# Mutating a nanobody against Trapa thioredoxin

The target was thioredoxin from Trapa: MSAQEVQDLVRGERNVPLIIDFYATWCGPCILMAQELEMLAVQYESNAMIVKVDTDDEYEFARDMQVRGLPTLYFISPDPNKEAIRTEGLVPIQMMRDIIDNEM

The starting nanobody, numbered sequentially rather than by an antibody scheme: QVQLQESGGGSVQAGGSLTLSCAASGYTDSIILYGWFRQAPGKENEGVAAILRDGSFATYADSVKGRFTISRDNAKDTVYLRMNSLKPEDTAIYYCASVDPRYTDYDGWSYWGQGTQVTVSS

Folding the sequences together gives this model.
């Protein structure tokens, strides 16, 4: 997904959380987390939006989002008053579920 | 500590086949991903294929999809790369690599082999 498309989702109105995965194709931990994110996407099909940003394609956007380690996840609440939650590196799928269920 | 040793490289004519092997030894219980990379003369290292330890998922570079197959034998701690329909552009040093999830290096690959040369002549 392009930087513009993701920025439009962030600024737009949503009724579900947005999860952004900043990754690179041959980053080892990114390959591992991509499998867990696919399972998460199935589980949360109607309850979360999960999008991926290739940092090699969207270098400026990744820099602007202060992506320094890969993978980096942002969890963005539909409530504009809640702060985004940011993680770096591998995140267990249960932790991702806990964030979506309890912190959004 | 983990050691990775590649074998099976060599010279082959275009259209031919080779199978590379990567034997893992040492404390391999925490490794969860194996991959193959290659470096052609004058080019940067590139990913070729990767496979989860349990074999449930594999991914390939577009340039090799349909021609190469990565597979794994857990009983032998060995990863294979079967290369069919080889082209001169596949000429490179091929490296085996693996991921330990407790390892947080920038590129994320914890262990690397020494490489094996594959040469494809036209």
């Amino acid at each position: 997904m392009s930087a513009q498309e993701v920025q439009d989702l962030v600024r737009g109105e949503r009724n579900v959380p947005l999860i952004i995965d900043f990754y690179a194709t041959w980053c080892g931990p990114c390959i591992l987390m991509a499998q867990e994110l696919e399972m998460l996407a199935v589980q949360y099909e109607s309850n979360a939006m999960i999008v991926k940003v290739d940092t090699d394609d969207e270098y400026e956007f990744a820099r602007d989002m202060q992506v320094r380690g890969l993978p980096t996840l942002y969890f963005i609440s539909p409530d504009p008053n809640k702060e985004a939650i940011r993680t770096e590196g591998l995140v267990p799928i249960q932790m991702m579920r806990d964030i979506i269920d309890n912190e959004m | 500590q983990v050691q990775l040793q590649e074998s099976g490289g060599g010279s082959v004519q275009a259209g031919g086949s080779l199978t590379l092997s990567c034997a893992a030894s040492g404390y391999t219980d925490s490794i969860i991903l194996y991959g193959w990379f290659r470096q052609a003369p004058g080019k940067e290292n590139e990913g070729v294929a990767a496979i989860l330890r349990d074999g449930s998922f594999a991914t390939y570079a577009d340039s090799v999809k349909g021609r190469f197959t990565i597979s794994r034998d857990n009983a032998k701690d060995t990863v294979y790369l079967r290369m069919n329909s080889l082209k001169p552009e596949d000429t490179a040093i091929y490296y085996c690599a693996s991921v330990d999830p407790r390892y947080t290096d920038y590129d994320g690959w914890s262990y690397w082999g020494q490489g094996t040369q594959v040469t494809v002549s036209s």

All structures and binding changes described here are computed predictions, not experimental observations.

Round 1. G108Y replaced a CDR3 glycine that only grazed the target's Gly28 and Pro29. Set against the starting sequence, the variant was a stronger predicted binder, and it became the parent sequence. Tyr108 lay against the target's Cys27, Pro29 and Leu70 and hydrogen-bonded to the Leu70 backbone, while the binder's Trp109 gained contact with target Ile31. The ring probably filled space that glycine had left empty.

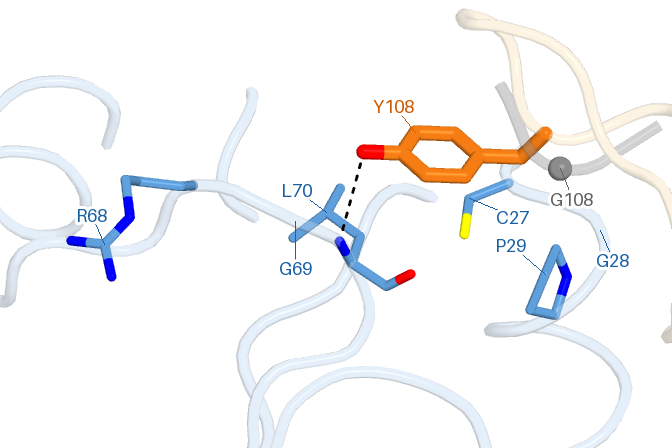
G108Y near target Cys27, Pro29 and Leu70, with the old side chain in gray, the new one in orange and target residues in blue. Here and below, any dashes link polar atoms that lie close in one sampled model; only those that persist from model to model count as bonds in the text.

Round 2. Y108L swapped out that tyrosine, which touched the target's Cys27, Pro29 and Leu70. The mutation lowered predicted affinity and was dropped. Leu108 merely brushed Pro29 and made no hydrogen bond, suggesting that a greasy side chain alone was not enough here.

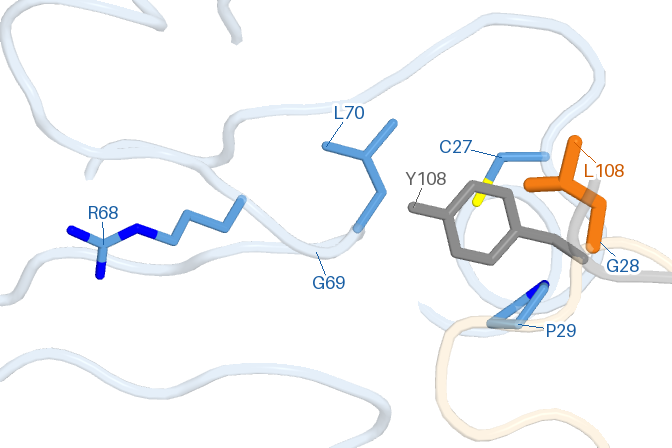
Y108L beside target Cys27, Pro29 and Leu70.

Round 3. D107M changed a CDR3 aspartate that had no consistent contact with the target. It was predicted to leave binding about the same, so the parent sequence stayed. Methionine found no steady partner either, which likely explained why losing the charge mattered so little.

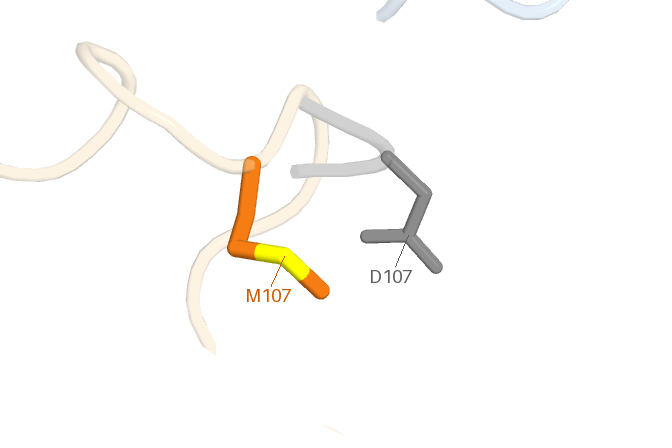
D107M, with the old binder overlaid on the new pose and no target residue near enough to draw.

Round 4. F57L altered a CDR2 phenylalanine resting against Gln35 in the target's helix. It weakened modelled affinity and was not kept. Leu57 hardly reached Gln35, perhaps because a shorter, branched side chain could not cover the glutamine as a flat ring did.

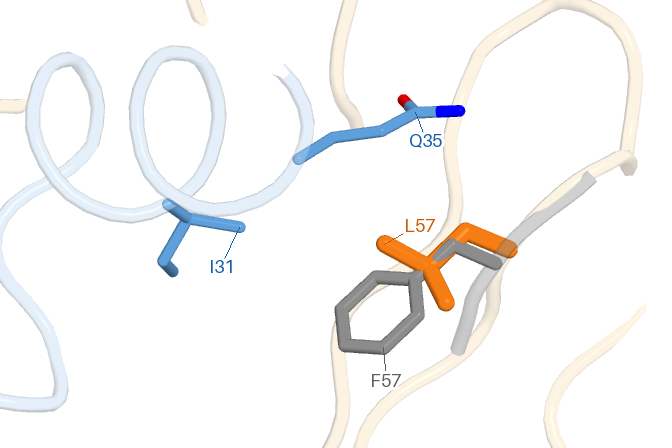
F57L near target Ile31 and Gln35.

Round 5. F57N put asparagine in place of the same ring beside target Gln35. Compared with the parent sequence, this variant was a far weaker predicted binder and was discarded. Its placement was too uncertain to read contacts from. Asparagine can hydrogen-bond with glutamine in principle, but a broad nonpolar face seemed to matter more.

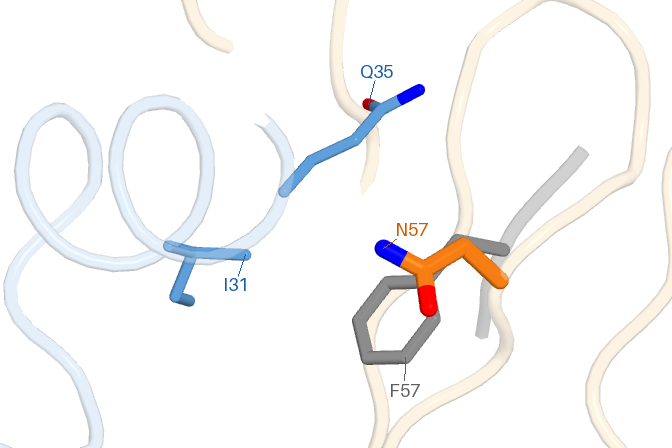
F57N alongside target Ile31 and Gln35.

Round 6. L33Y changed a CDR1 leucine nestled against Gly28, Ile31 and Leu32 of the target's helix. It cut predicted affinity sharply and was set aside. No reliable bound arrangement emerged, though a plausible reading is that tyrosine was too bulky for a spot that leucine fitted closely.

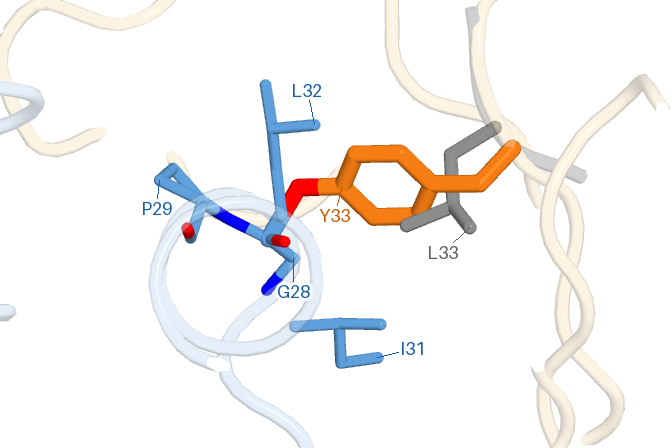
L33Y near target Gly28, Pro29, Ile31 and Leu32.

Round 7. L33P substituted proline for that leucine, the partner of target Gly28, Ile31 and Leu32. It was predicted to leave the nanobody a much poorer binder, and the leucine stayed. The complex could not be modelled with confidence. Proline has less reach and restricts the backbone, and either could have spoiled the fit.

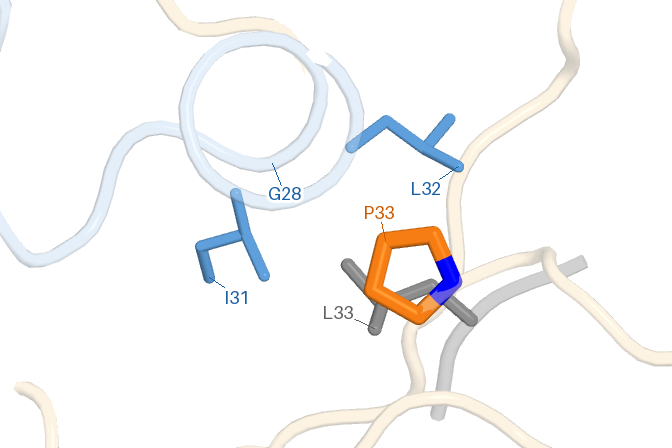
L33P beside target Gly28, Ile31 and Leu32.

Round 8. L52H replaced a CDR2 leucine that lightly touched the target's Leu32 and Gln35. It improved computed affinity and joined G108Y in the parent sequence. His52 itself only skimmed target Leu32, but the binder's Phe57 now also met target Ile31 and Leu32. Any benefit may have been indirect, through the seating of that nearby ring.

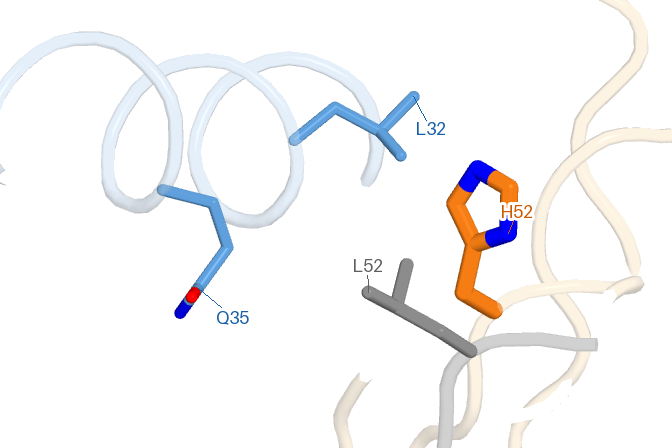
L52H near target Leu32 and Gln35.

Round 9. F57Y added a hydroxyl to the CDR2 ring, which now spanned the target's Ile31, Leu32 and Gln35. Set against the parent sequence, the variant was a much weaker predicted binder and was rejected. Tyr57 held on to Gln35 alone, and the binder's Tyr108 lost Cys27, Leu70 and its hydrogen bond. The hydroxyl may have sat badly against the nonpolar helix surface and shifted the whole nanobody.

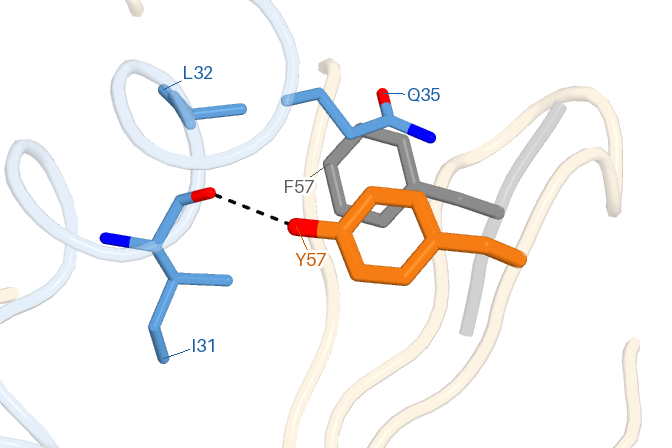
F57Y with target Ile31, Leu32 and Gln35.

Round 10. I32L changed the binder's CDR1 isoleucine, which leaned on the target's Leu32. The mutation raised predicted affinity and was carried forward with L52H and G108Y. The new leucine touched the same target residue, so the contacts did not explain the gain. Moving the side chain's branch outward may simply have given a better fit.

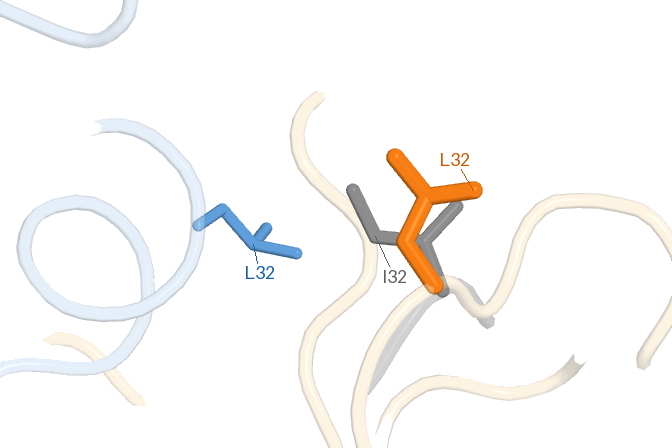
The binder's I32L next to the target's Leu32.

Round 11. Y108L was tried on this updated parent sequence, where Tyr108 still touched target Cys27 and Pro29 and hydrogen-bonded to Leu70. It was predicted to make a poorer binder, and tyrosine was retained. As before, leucine only grazed Pro29. The binder's Tyr106 picked up target Gly69, but apparently this did not make up for the loss.

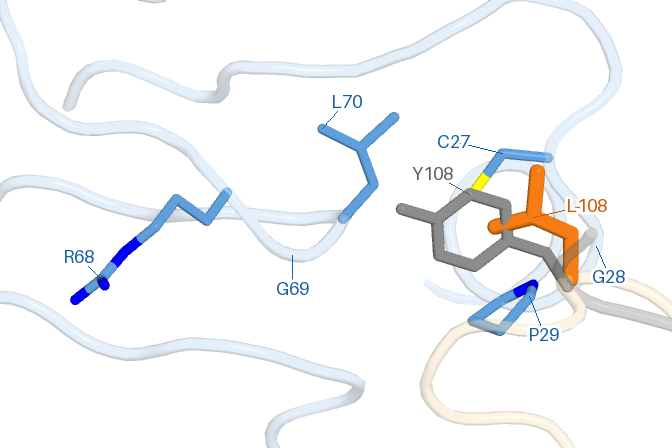
Y108L near target Cys27, Pro29, Gly69 and Leu70.

Round 12. A50M lengthened a CDR2 alanine at the fringe of the target's Trp26 and Ile31. It greatly weakened modelled affinity and was dropped. There was no trustworthy pose to inspect, but alanine's light contact may have reflected a tight gap with no room for methionine.

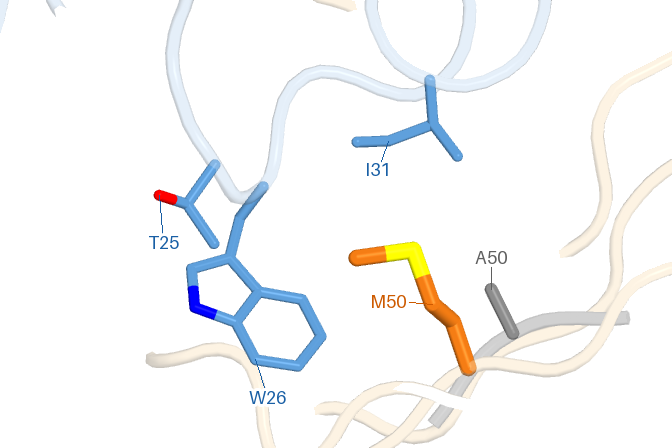
A50M beside target Thr25, Trp26 and Ile31.

Round 13. L33Q placed glutamine where the CDR1 leucine met target Gly28, Ile31 and Leu32. Relative to the parent sequence, the variant was a far weaker predicted binder and was not adopted. Its position on the target was unresolved. Glutamine is roughly leucine's size, so the likely trouble was a polar amide facing a nonpolar patch.

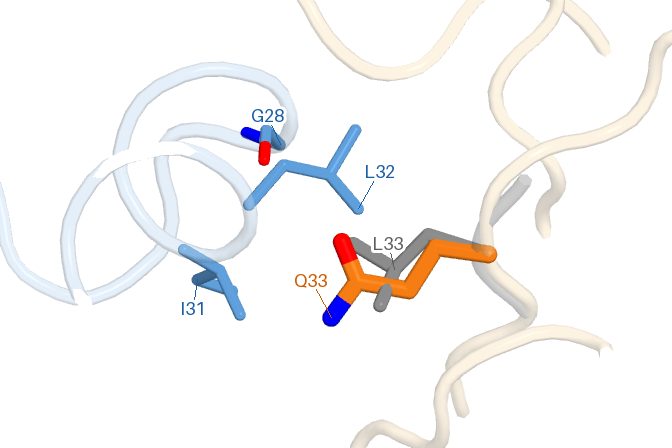
L33Q near target Gly28, Ile31 and Leu32, with the variant overlaid on the earlier design's pose.

Round 14. W109M replaced a CDR3 tryptophan that lay on the target's Gly28 and hydrogen-bonded to the backbone of its Trp26. Predicted affinity fell steeply, and the tryptophan stayed. Met109 kept the Gly28 contact but not the hydrogen bond, and the binder's Tyr108 lost its bond to target Leu70 too. New contacts from binder Val99 to target Leu32 and binder Tyr106 to target Gly69 did not compensate. The indole, with its rigid face and NH donor, probably helped hold CDR3 in place.

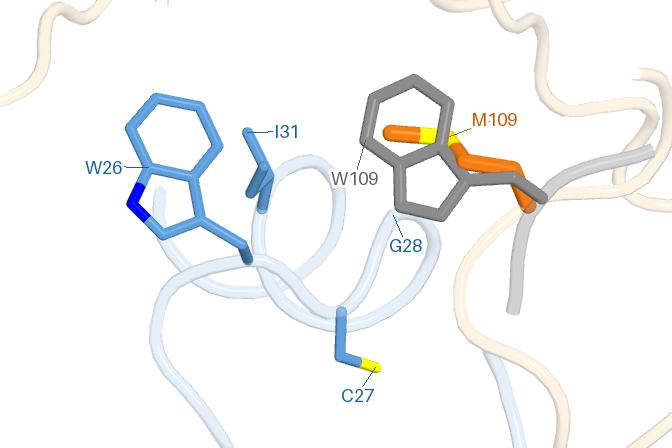
W109M with target Trp26, Cys27, Gly28 and Ile31.

Round 15. Y108F removed just the hydroxyl from the tyrosine touching target Cys27, Pro29 and Leu70. It was predicted to leave the nanobody a poorer binder and was discarded. Phe108 made only glancing contact with Pro29, although the binder's Trp109 gained target Ile31. Since phenylalanine fell short just as leucine had, the hydroxyl likely anchored the ring by bonding to the Leu70 backbone.

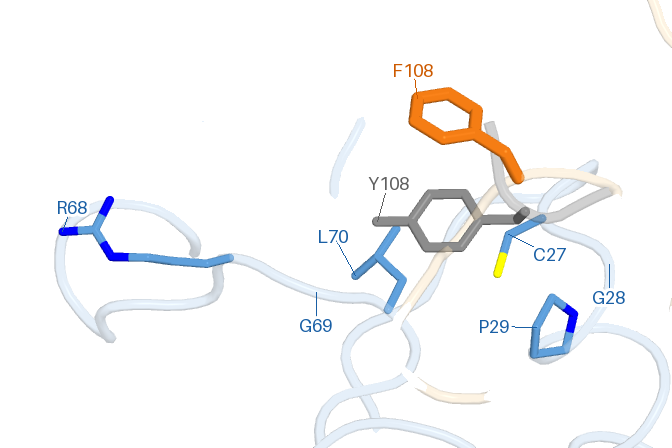
Y108F near target Cys27, Pro29 and Leu70.

Round 16. H52L restored the original CDR2 leucine in place of a histidine that skimmed target Leu32. It left computed affinity about where it was, so the parent sequence kept His52. Leu52 brushed target Leu32 and Gln35, and the binder's Phe57 lost target Ile31 and Leu32. This cast doubt on the explanation from round 8: with I32L present, neither the histidine nor those extra ring contacts seemed to matter much.

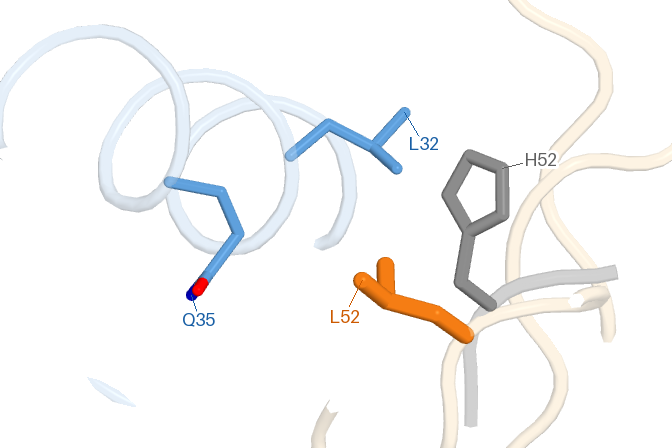
H52L beside target Leu32 and Gln35.

Round 17. L33D introduced a negative charge at the CDR1 leucine facing target Gly28, Ile31 and Leu32. Set against the parent sequence, it was a far weaker predicted binder and was rejected. No dependable pose was found. Burying a carboxylate against nonpolar residues is costly, and the failure of tyrosine, proline and glutamine as well suggested that this site needed both leucine's shape and its greasiness.

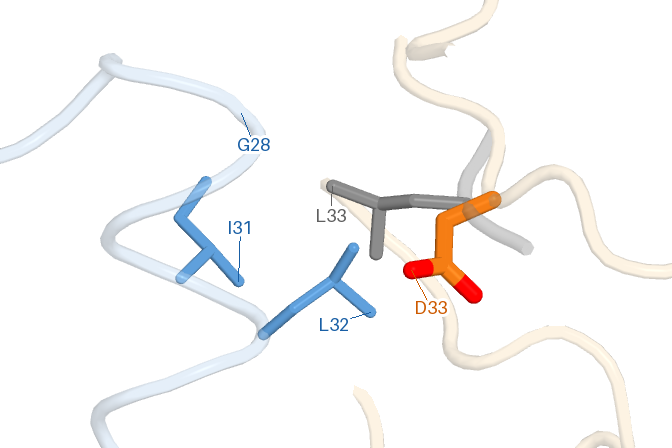
L33D near target Gly28, Ile31 and Leu32, with the variant superposed on the earlier design's pose.

Round 18. F57L was retested now that the CDR2 ring touched target Ile31 and Leu32 as well as Gln35. It lowered predicted affinity and was not kept. Leu57 retained only Gln35, and although the binder's His52 settled against target Leu32 and Gln35, its Thr59 lost target Trp26. Leucine again appeared too small to stand in for the ring.

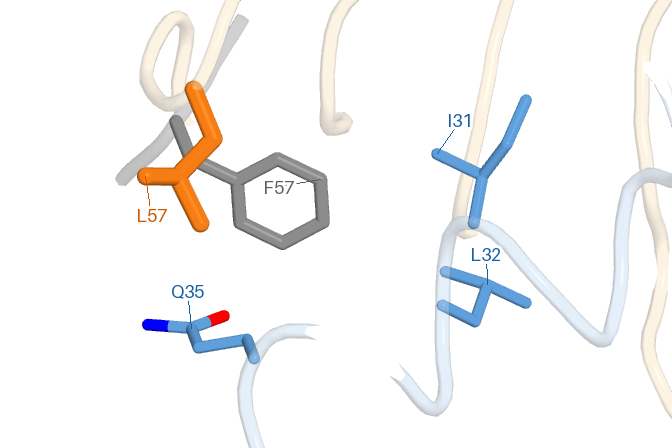
F57L with target Ile31, Leu32 and Gln35.

The best design overall carried I32L+L52H+G108Y: QVQLQESGGGSVQAGGSLTLSCAASGYTDSILLYGWFRQAPGKENEGVAAIHRDGSFATYADSVKGRFTISRDNAKDTVYLRMNSLKPEDTAIYYCASVDPRYTDYDYWSYWGQGTQVTVSS

It was predicted to bind far better than the starting nanobody, with moderate confidence in the modelled interface.

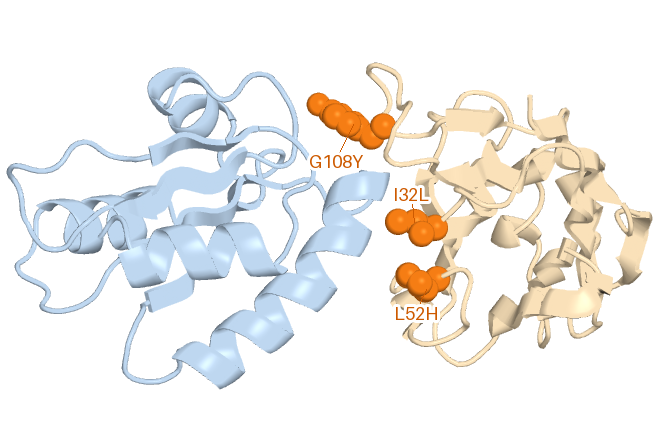
The whole final complex, with the target in pale blue, the binder in pale orange and the side chains that differ from the start as orange spheres.

For this target, the predictions favored close nonpolar contact along the helix from Gly28 to Gln35, with hydrogen bonds to the backbone of the adjoining loops. On the binder, that meant leucine at 33 against target Gly28, Ile31 and Leu32, leucine over isoleucine at 32, and phenylalanine at 57 near target Gln35. In CDR3, they favored aromatic side chains able to donate a hydrogen bond: Tyr108 to target Leu70 and Trp109 to target Trp26. The binder's Phe37 and Thr59 also met target Trp26, its Val99 met Gly28 and its Thr104 met Pro29, but none of these was mutated.

The predictions argued against polar, charged, bulky or backbone-restricting residues at binder position 33, a long side chain at 50, a smaller or more polar one at 57, and giving up the hydrogen bond at 108 or 109. Position 107 tolerated methionine, and the preference for histidine at 52 remained uncertain.